# Side-chain choices in a minibinder for enamine/imine deaminase

The target is a bacterial enamine/imine deaminase.

Target sequence: MKFVSTPDCAPPAGHYSQGVVHGGLVWVSGMLAVDPATGERRLGTVEEQTRQALANVDAVLRAAGSSRDRVLKCTCYISDIELWGRVNAVYAEFFGDHKPARAVVPTRDLHYGFQVEIECVAAVGDSEGEGA

Starting binder sequence: SENRKIVDFELTEEQLAEILELLKEKEEEAEEEKDKLYYEDDYIRAKNLIKYYREAGGKGEPIPVVLVV

Backbone model:
């Protein structure tokens, strides 16, 4: 079991790792739109928030030896169902032709005024090759 | 953003209701799509806080609110 820590993703703001690698998978923690270079909240439009949240996810994927093309499941938490289409547009641009399993879940307030949080699970390496 | 800042407020339900009206007017008046989206996102944020406050049985005490101004 390996714990992901990269300066290219926002540092953890609590009792969690950026991601956990086990059994040929990386489990990426829920990412908010925190700028990893400054530590500031990127509370622009929900589009800007989604881009930053996905950039944080992407950084963890790369640090784990994965990529966006290897994402198996993605869960997007949105603070209001009205945001669904705008979040989906940025999400679709990020993944391009790759279509992971997905849920988009309307929640209540997310911390500090954020309107989107994104977690995912992705494949890391070849499990046959990695297990050796 | 360049011209926007994050401000943490404590506002009564009545003050938030007045802000919701203002945000709707600002959204309608805005010329740029990005500015409309800023006002819309603040509107959604504030509207939901009023809703949750009422559901929790609130009695007029100030509500913590984050707005992008």
């Amino acid at each position: 079991m390996k714990f992901v820590s990269t300066p290219d993703c926002a540092p953890p703001a609590g009792h969690y790792s950026q991601g956990v690698v086990h059994g040929g998978l990386v489990w990426v923690s829920g990412m908010l739109a925190v700028d990893p270079a400054t530590g500031e909240r990127r509370l622009g439009t929900v589009e800007e928030q989604t881009r930053q949240a996905l950039a944080n996810v992407d950084a963890v994927l790369r640090a784990a030896g994965s990529s966006r093309d290897r994402v198996l499941k993605c869960t997007c938490y949105i603070s209001d169902i009205e945001l669904w289409g705008r979040v989906n547009a940025v999400y679709a641009e990020f993944f391009g032709d790759h279509k992971p399993a997905r849920a988009v879940v309307p929640t209540r307030d997310l911390h500090y005024g954020f309107q989107v949080e994104i977690e995912c699970v992705a494949a890391v390496g070849d499990s046959e090759g990695e297990g050796a | 953003s360049e011209n926007r800042k994050i401000v943490d407020f404590e506002l009564t339900e009545e003050q938030l209701a007045e802000i919701l009206e203002l945000l709707k007017e600002k959204e309608e008046e805005a010329e740029e799509e990005k500015d409309k989206l800023y006002y819309e996102d603040d509107y959604i944020r504030a509207k939901n806080l009023i809703k949750y406050y009422r559901e929790a049985g609130g009695k007029g005490e100030p509500i913590p609110v984050v707005l992008v101004v």

All structures and changes in binding described here are computed predictions, not measurements.

## Nonpolar contacts on helix 2 and strand 2

Round 1 takes the starting binder as the reference and makes the mutation L49->F in helix 2, where the leucine rests against target D109. With L49->F in place, the binder is predicted to underperform the reference. The variant cannot be placed reliably on the target, but a bulky nonpolar ring is plausibly a poor neighbor for a carboxylate.

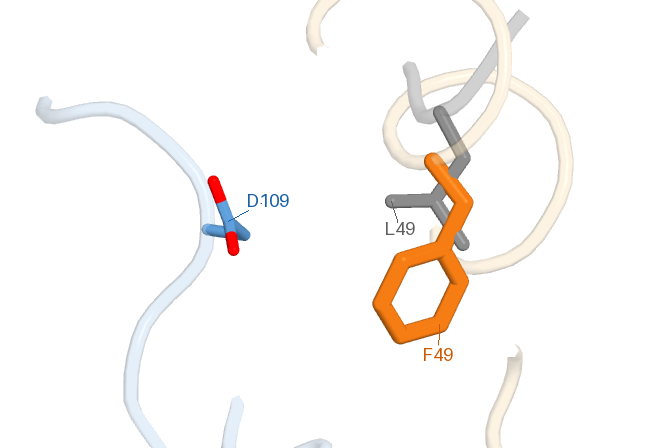
L49->F beside target D109, with the old side chain in gray, the new one in orange and the target in blue. Each close-up shows one of several predicted models, with close polar atoms joined by dashes; the text follows the consensus of the predictions, so the two can differ.

Round 2 makes V68->T in strand 2, where the valine touches target L43. This variant is expected to bind less strongly than the reference. Its position on the target is uncertain. Threonine is shaped like valine, so the likely cost is a hydroxyl group in a hydrophobic contact.

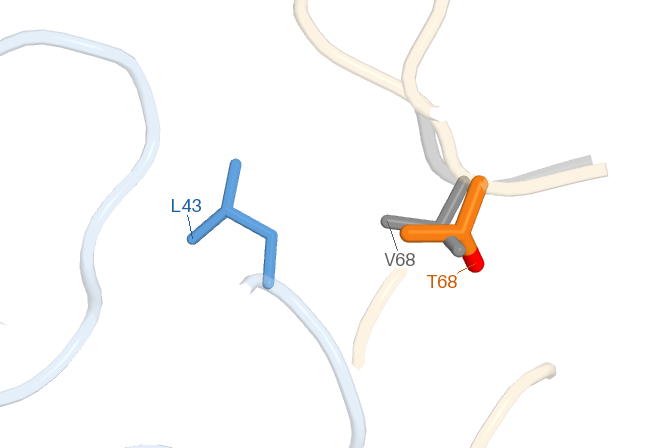
V68->T beside target L43.

## The polar face of helix 2

Round 3 combines K34->I and R45->N. Binder K34 forms a salt bridge with target E48, while binder R45 lies against target G113 and Q115 and hydrogen-bonds to the glycine's backbone. The sequence containing both mutations is predicted to bind more loosely. No dependable structure emerges, and the loss cannot be divided between the mutations from this round alone.

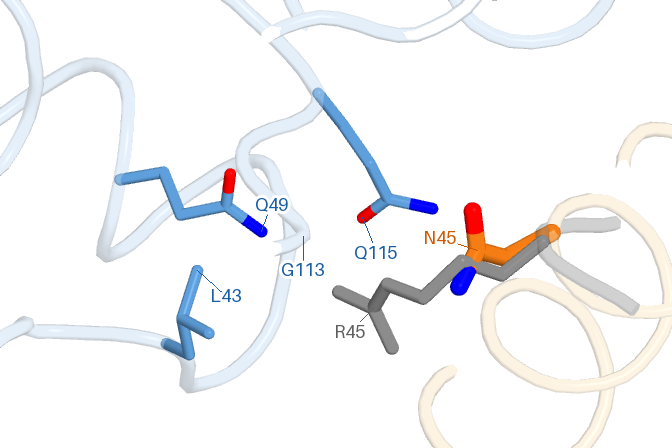
R45->N, with the variant overlaid on the earlier design's pose, near target L43, Q49, G113 and Q115.

Round 4 makes Y38->K. The tyrosine covers target G44 and T45 and hydrogen-bonds to target E48. With Y38->K in place, the modelled binder underperforms the reference. The new contacts are unresolved. Lysine could in principle pair with the glutamate, but it probably cannot replace a flat ring lying against the loop.

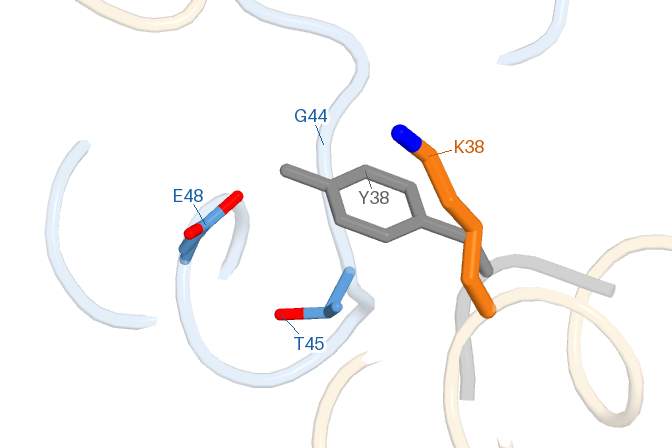
Y38->K with target G44, T45 and E48.

Round 5 makes K47->R, replacing a lysine that forms a salt bridge with target E82. In the prediction, this variant seems to bind more strongly than the reference. The arginine pairs with both D80 and E82 of the target, suggesting that its broad guanidinium group spans the neighboring acids better than a single amine. K47->R is carried forward.

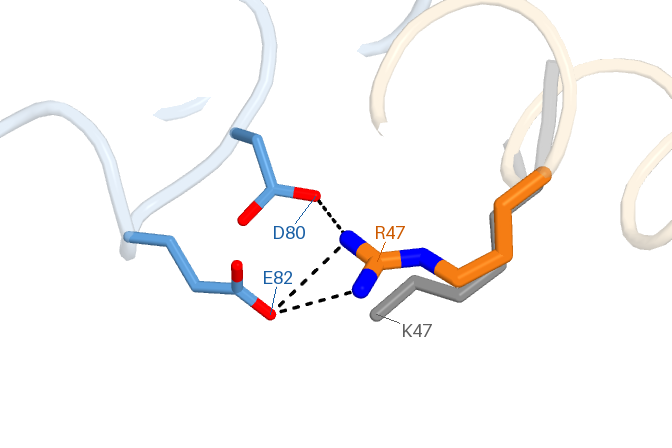
K47->R with target D80 and E82.

Round 6 makes R45->N alone. In the new reference, this arginine touches and hydrogen-bonds to target Q115 and the backbone of target G113. The sequence containing R45->N is predicted to bind far more loosely. There is no trustworthy structure to inspect, though asparagine is probably too short to keep those bonds.

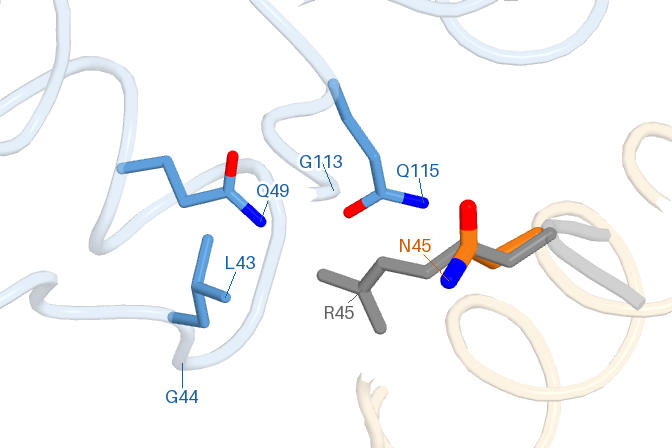
R45->N among target L43, G44, Q49, G113 and Q115.

Round 7 combines N48->L and Y52->F. Binder N48 hydrogen-bonds to target D80, and binder Y52 leans on target R108. With both in place, the binder is computed to fall far below the reference. Its placement is uncertain. Leucine cannot supply the hydrogen bond and phenylalanine lacks the hydroxyl, so either mutation, or both, could be responsible.

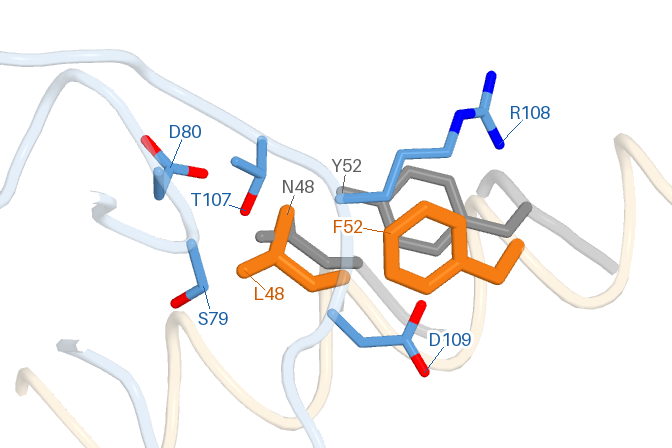
N48->L and Y52->F, overlaid on the earlier design's pose, near target S79, D80, T107, R108 and D109.

Round 8 makes L49->K, where the reference leucine only grazes target D109. This variant is expected to bind far more strongly than the reference. The lysine lies along the aspartate and forms a salt bridge with it, and binder I44 gains a contact with target L83. Charge pairing, which neither leucine nor phenylalanine offers, is the likely reason. L49->K joins the reference.

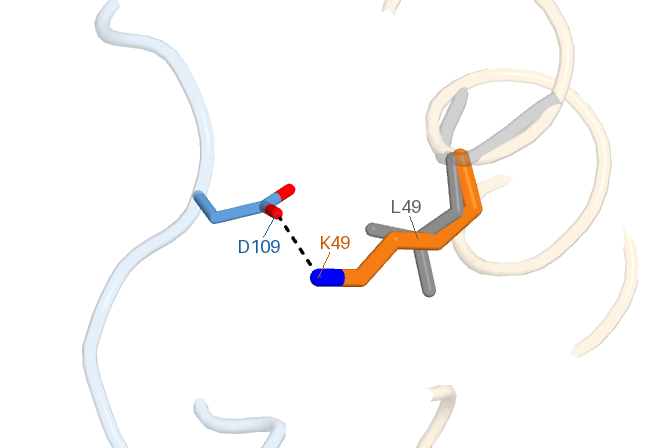
L49->K beside target D109.

## Binder positions 36 and 40

Round 9 makes K36->R at a helix 2 position with no persistent target contact. The sequence containing K36->R is predicted to bind about as tightly as the reference. The arginine also finds no lasting partner, which probably explains the result. Elsewhere, binder L37 gains a contact with target R86, and binder K49 loses its close packing against target D109. The reference is unchanged.

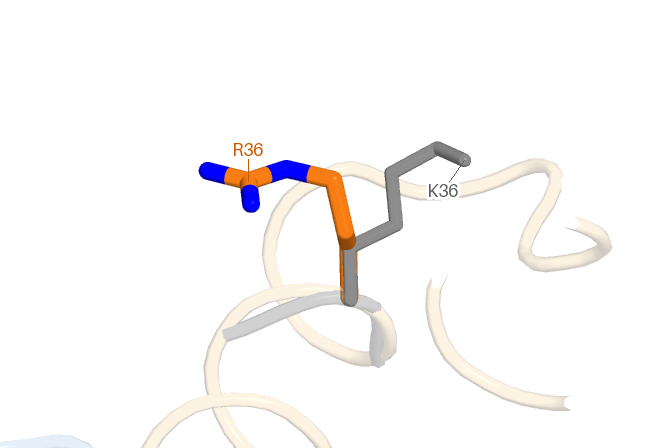
K36->R, with no target residue near enough to be drawn.

Round 10 pairs K36->R with E40->I. Binder K36 has no regular partner, whereas binder E40 forms a salt bridge with target R86. With both mutations in place, the binder is predicted to outperform the reference. Its R36 remains unengaged, and I40 only brushes target R86.

Because K36->R alone is neutral, E40->I probably supplies the gain, although the new contacts do not explain it. One possibility is relief of repulsion, since E40 sits near target E82 in the starting complex. Both mutations are carried forward.

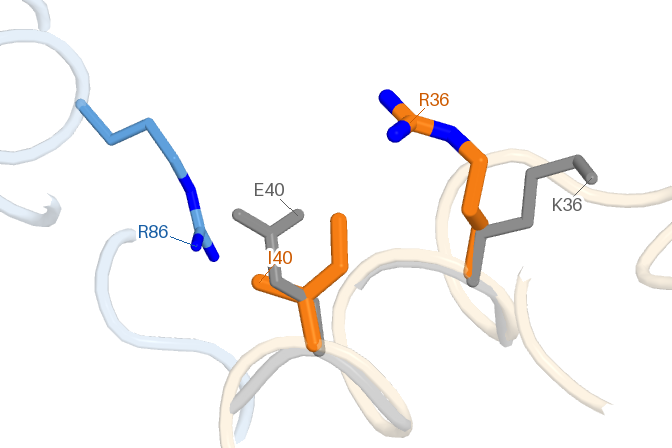
K36->R and E40->I with target R86.

Round 11 makes I40->V, shortening the side chain that brushes target R86. The variant is expected to bind about as strongly as the reference. Valine makes the same marginal contact, so the extra carbon of isoleucine seems to matter little. The reference keeps I40.

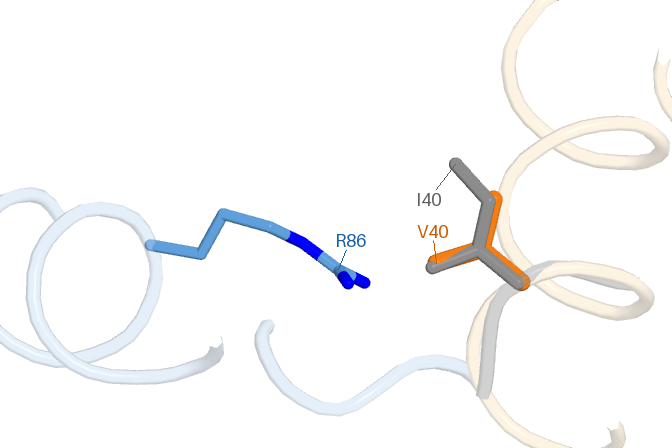
I40->V beside target R86.

## Helix 2 from position 41 to 49

Round 12 makes K49->Y, replacing the lysine paired with target D109. The sequence containing K49->Y is modelled as binding more loosely. The tyrosine loses the salt bridge and only skims target G113. Together with leucine and phenylalanine, it suggests that this position benefits from positive charge more than from bulk.

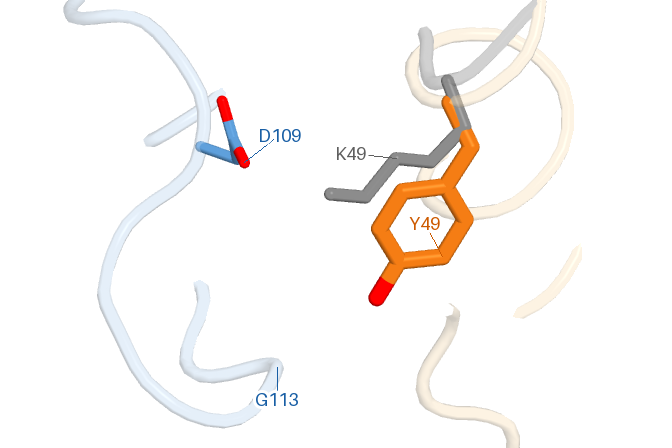
K49->Y with target D109 and G113.

Round 13 makes D41->L. Although close to the like charge of target E47, the aspartate forms a salt bridge with target R86 and a hydrogen bond to the backbone of target V46. It also touches target Q115 and bonds to it through its own backbone. With D41->L in place, the binder is predicted to underperform the reference by a wide margin. No reliable complex results. Leucine can make neither polar side-chain interaction, a loss that probably outweighs any relief of repulsion.

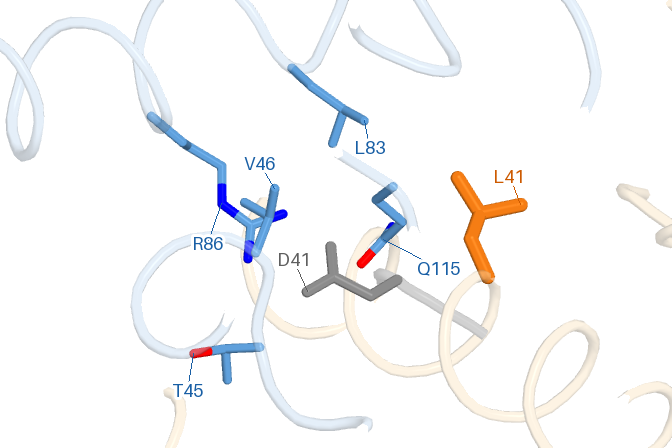
D41->L among target T45, V46, L83, R86 and Q115.

Round 14 applies R45->N to the current reference, whose arginine still hydrogen-bonds to target Q115 and the backbone of target G113. In the prediction, the variant seems to bind less strongly than the reference. The asparagine scarcely reaches either residue and makes neither bond, supporting the inference that length matters here.

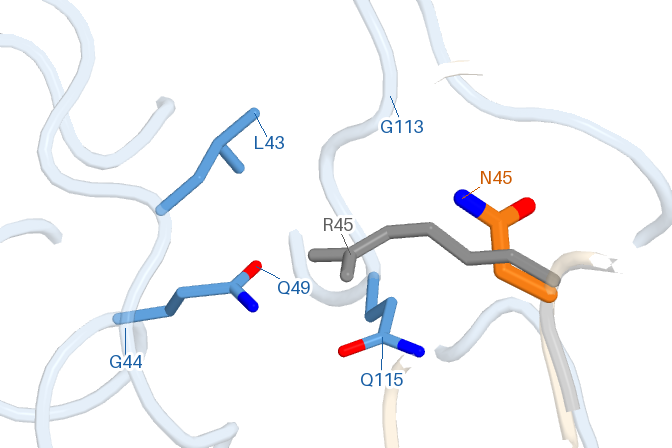
R45->N with target L43, G44, Q49, G113 and Q115.

Round 15 makes N48->R, replacing the asparagine that hydrogen-bonds to target D80. The sequence containing N48->R is predicted to bind far more loosely. Yet the arginine lies against that aspartate, forms a salt bridge with it and hydrogen-bonds to the backbones of target S79 and T107. These contacts do not explain the loss. The site may simply accommodate a small amide more easily than a large charged group.

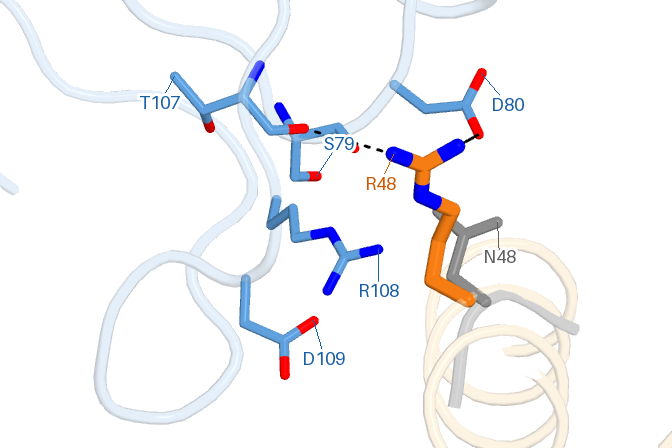
N48->R among target S79, D80, T107, R108 and D109.

## The patch around target T45 and E48

Round 16 combines K34->M and L37->Q. Binder K34 pairs with target E48, and binder L37 rests on target T45. With both mutations in place, the modelled binder underperforms the reference. Each new side chain touches the same partner as before, but methionine cannot form the salt bridge. That loss, the greater polarity of glutamine, or both may account for the result.

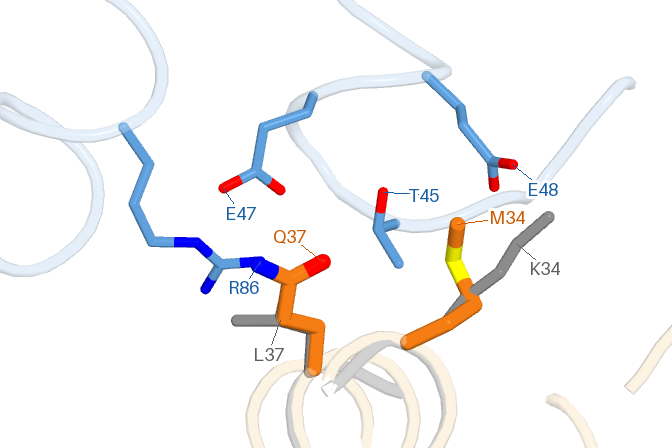
K34->M and L37->Q with target T45, E47, E48 and R86.

## The interface as a whole

The best design in the series is the reference from round 10. It carries K36->R, E40->I, K47->R and L49->K, and is predicted to bind far better than the starting binder.

Final binder sequence: SENRKIVDFELTEEQLAEILELLKEKEEEAEEEKDRLYYIDDYIRARNKIKYYREAGGKGEPIPVVLVV

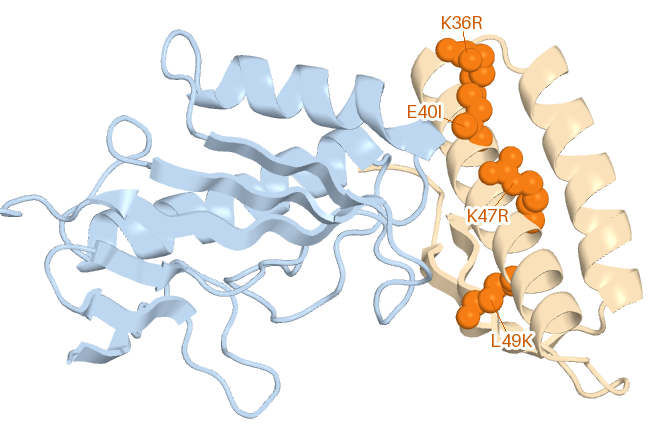
The final complex, with the target in pale blue, the binder in pale orange and the side chains that differ from the start as orange spheres.

The predictions favor a binder whose helix 2 meets the target's acids with well-placed positive charges: arginine at 47 for target D80 and E82, and lysine at 49 for target D109. Lysine at 34, facing target E48, probably helps too, although it is never changed alone. The binder's D41, R45 and N48 appear to carry the polar center, supplying a short acid, a long hydrogen-bond donor and a compact amide. Around them, the predictions favor tyrosine at 38 against target G44 and T45, and nonpolar valine at 68 against target L43. Binder position 40 accepts isoleucine or valine, apparently in preference to glutamate, and position 36 accepts lysine or arginine.

The binder substitutions that the predictions disfavor are aromatic rings at 49, leucine at 41, asparagine at 45 and threonine at 68. They also disfavor lysine at 38 and arginine at 48, so a nearby target acid is not sufficient reason to add a positive charge, particularly where the existing side chain already hydrogen-bonds to it.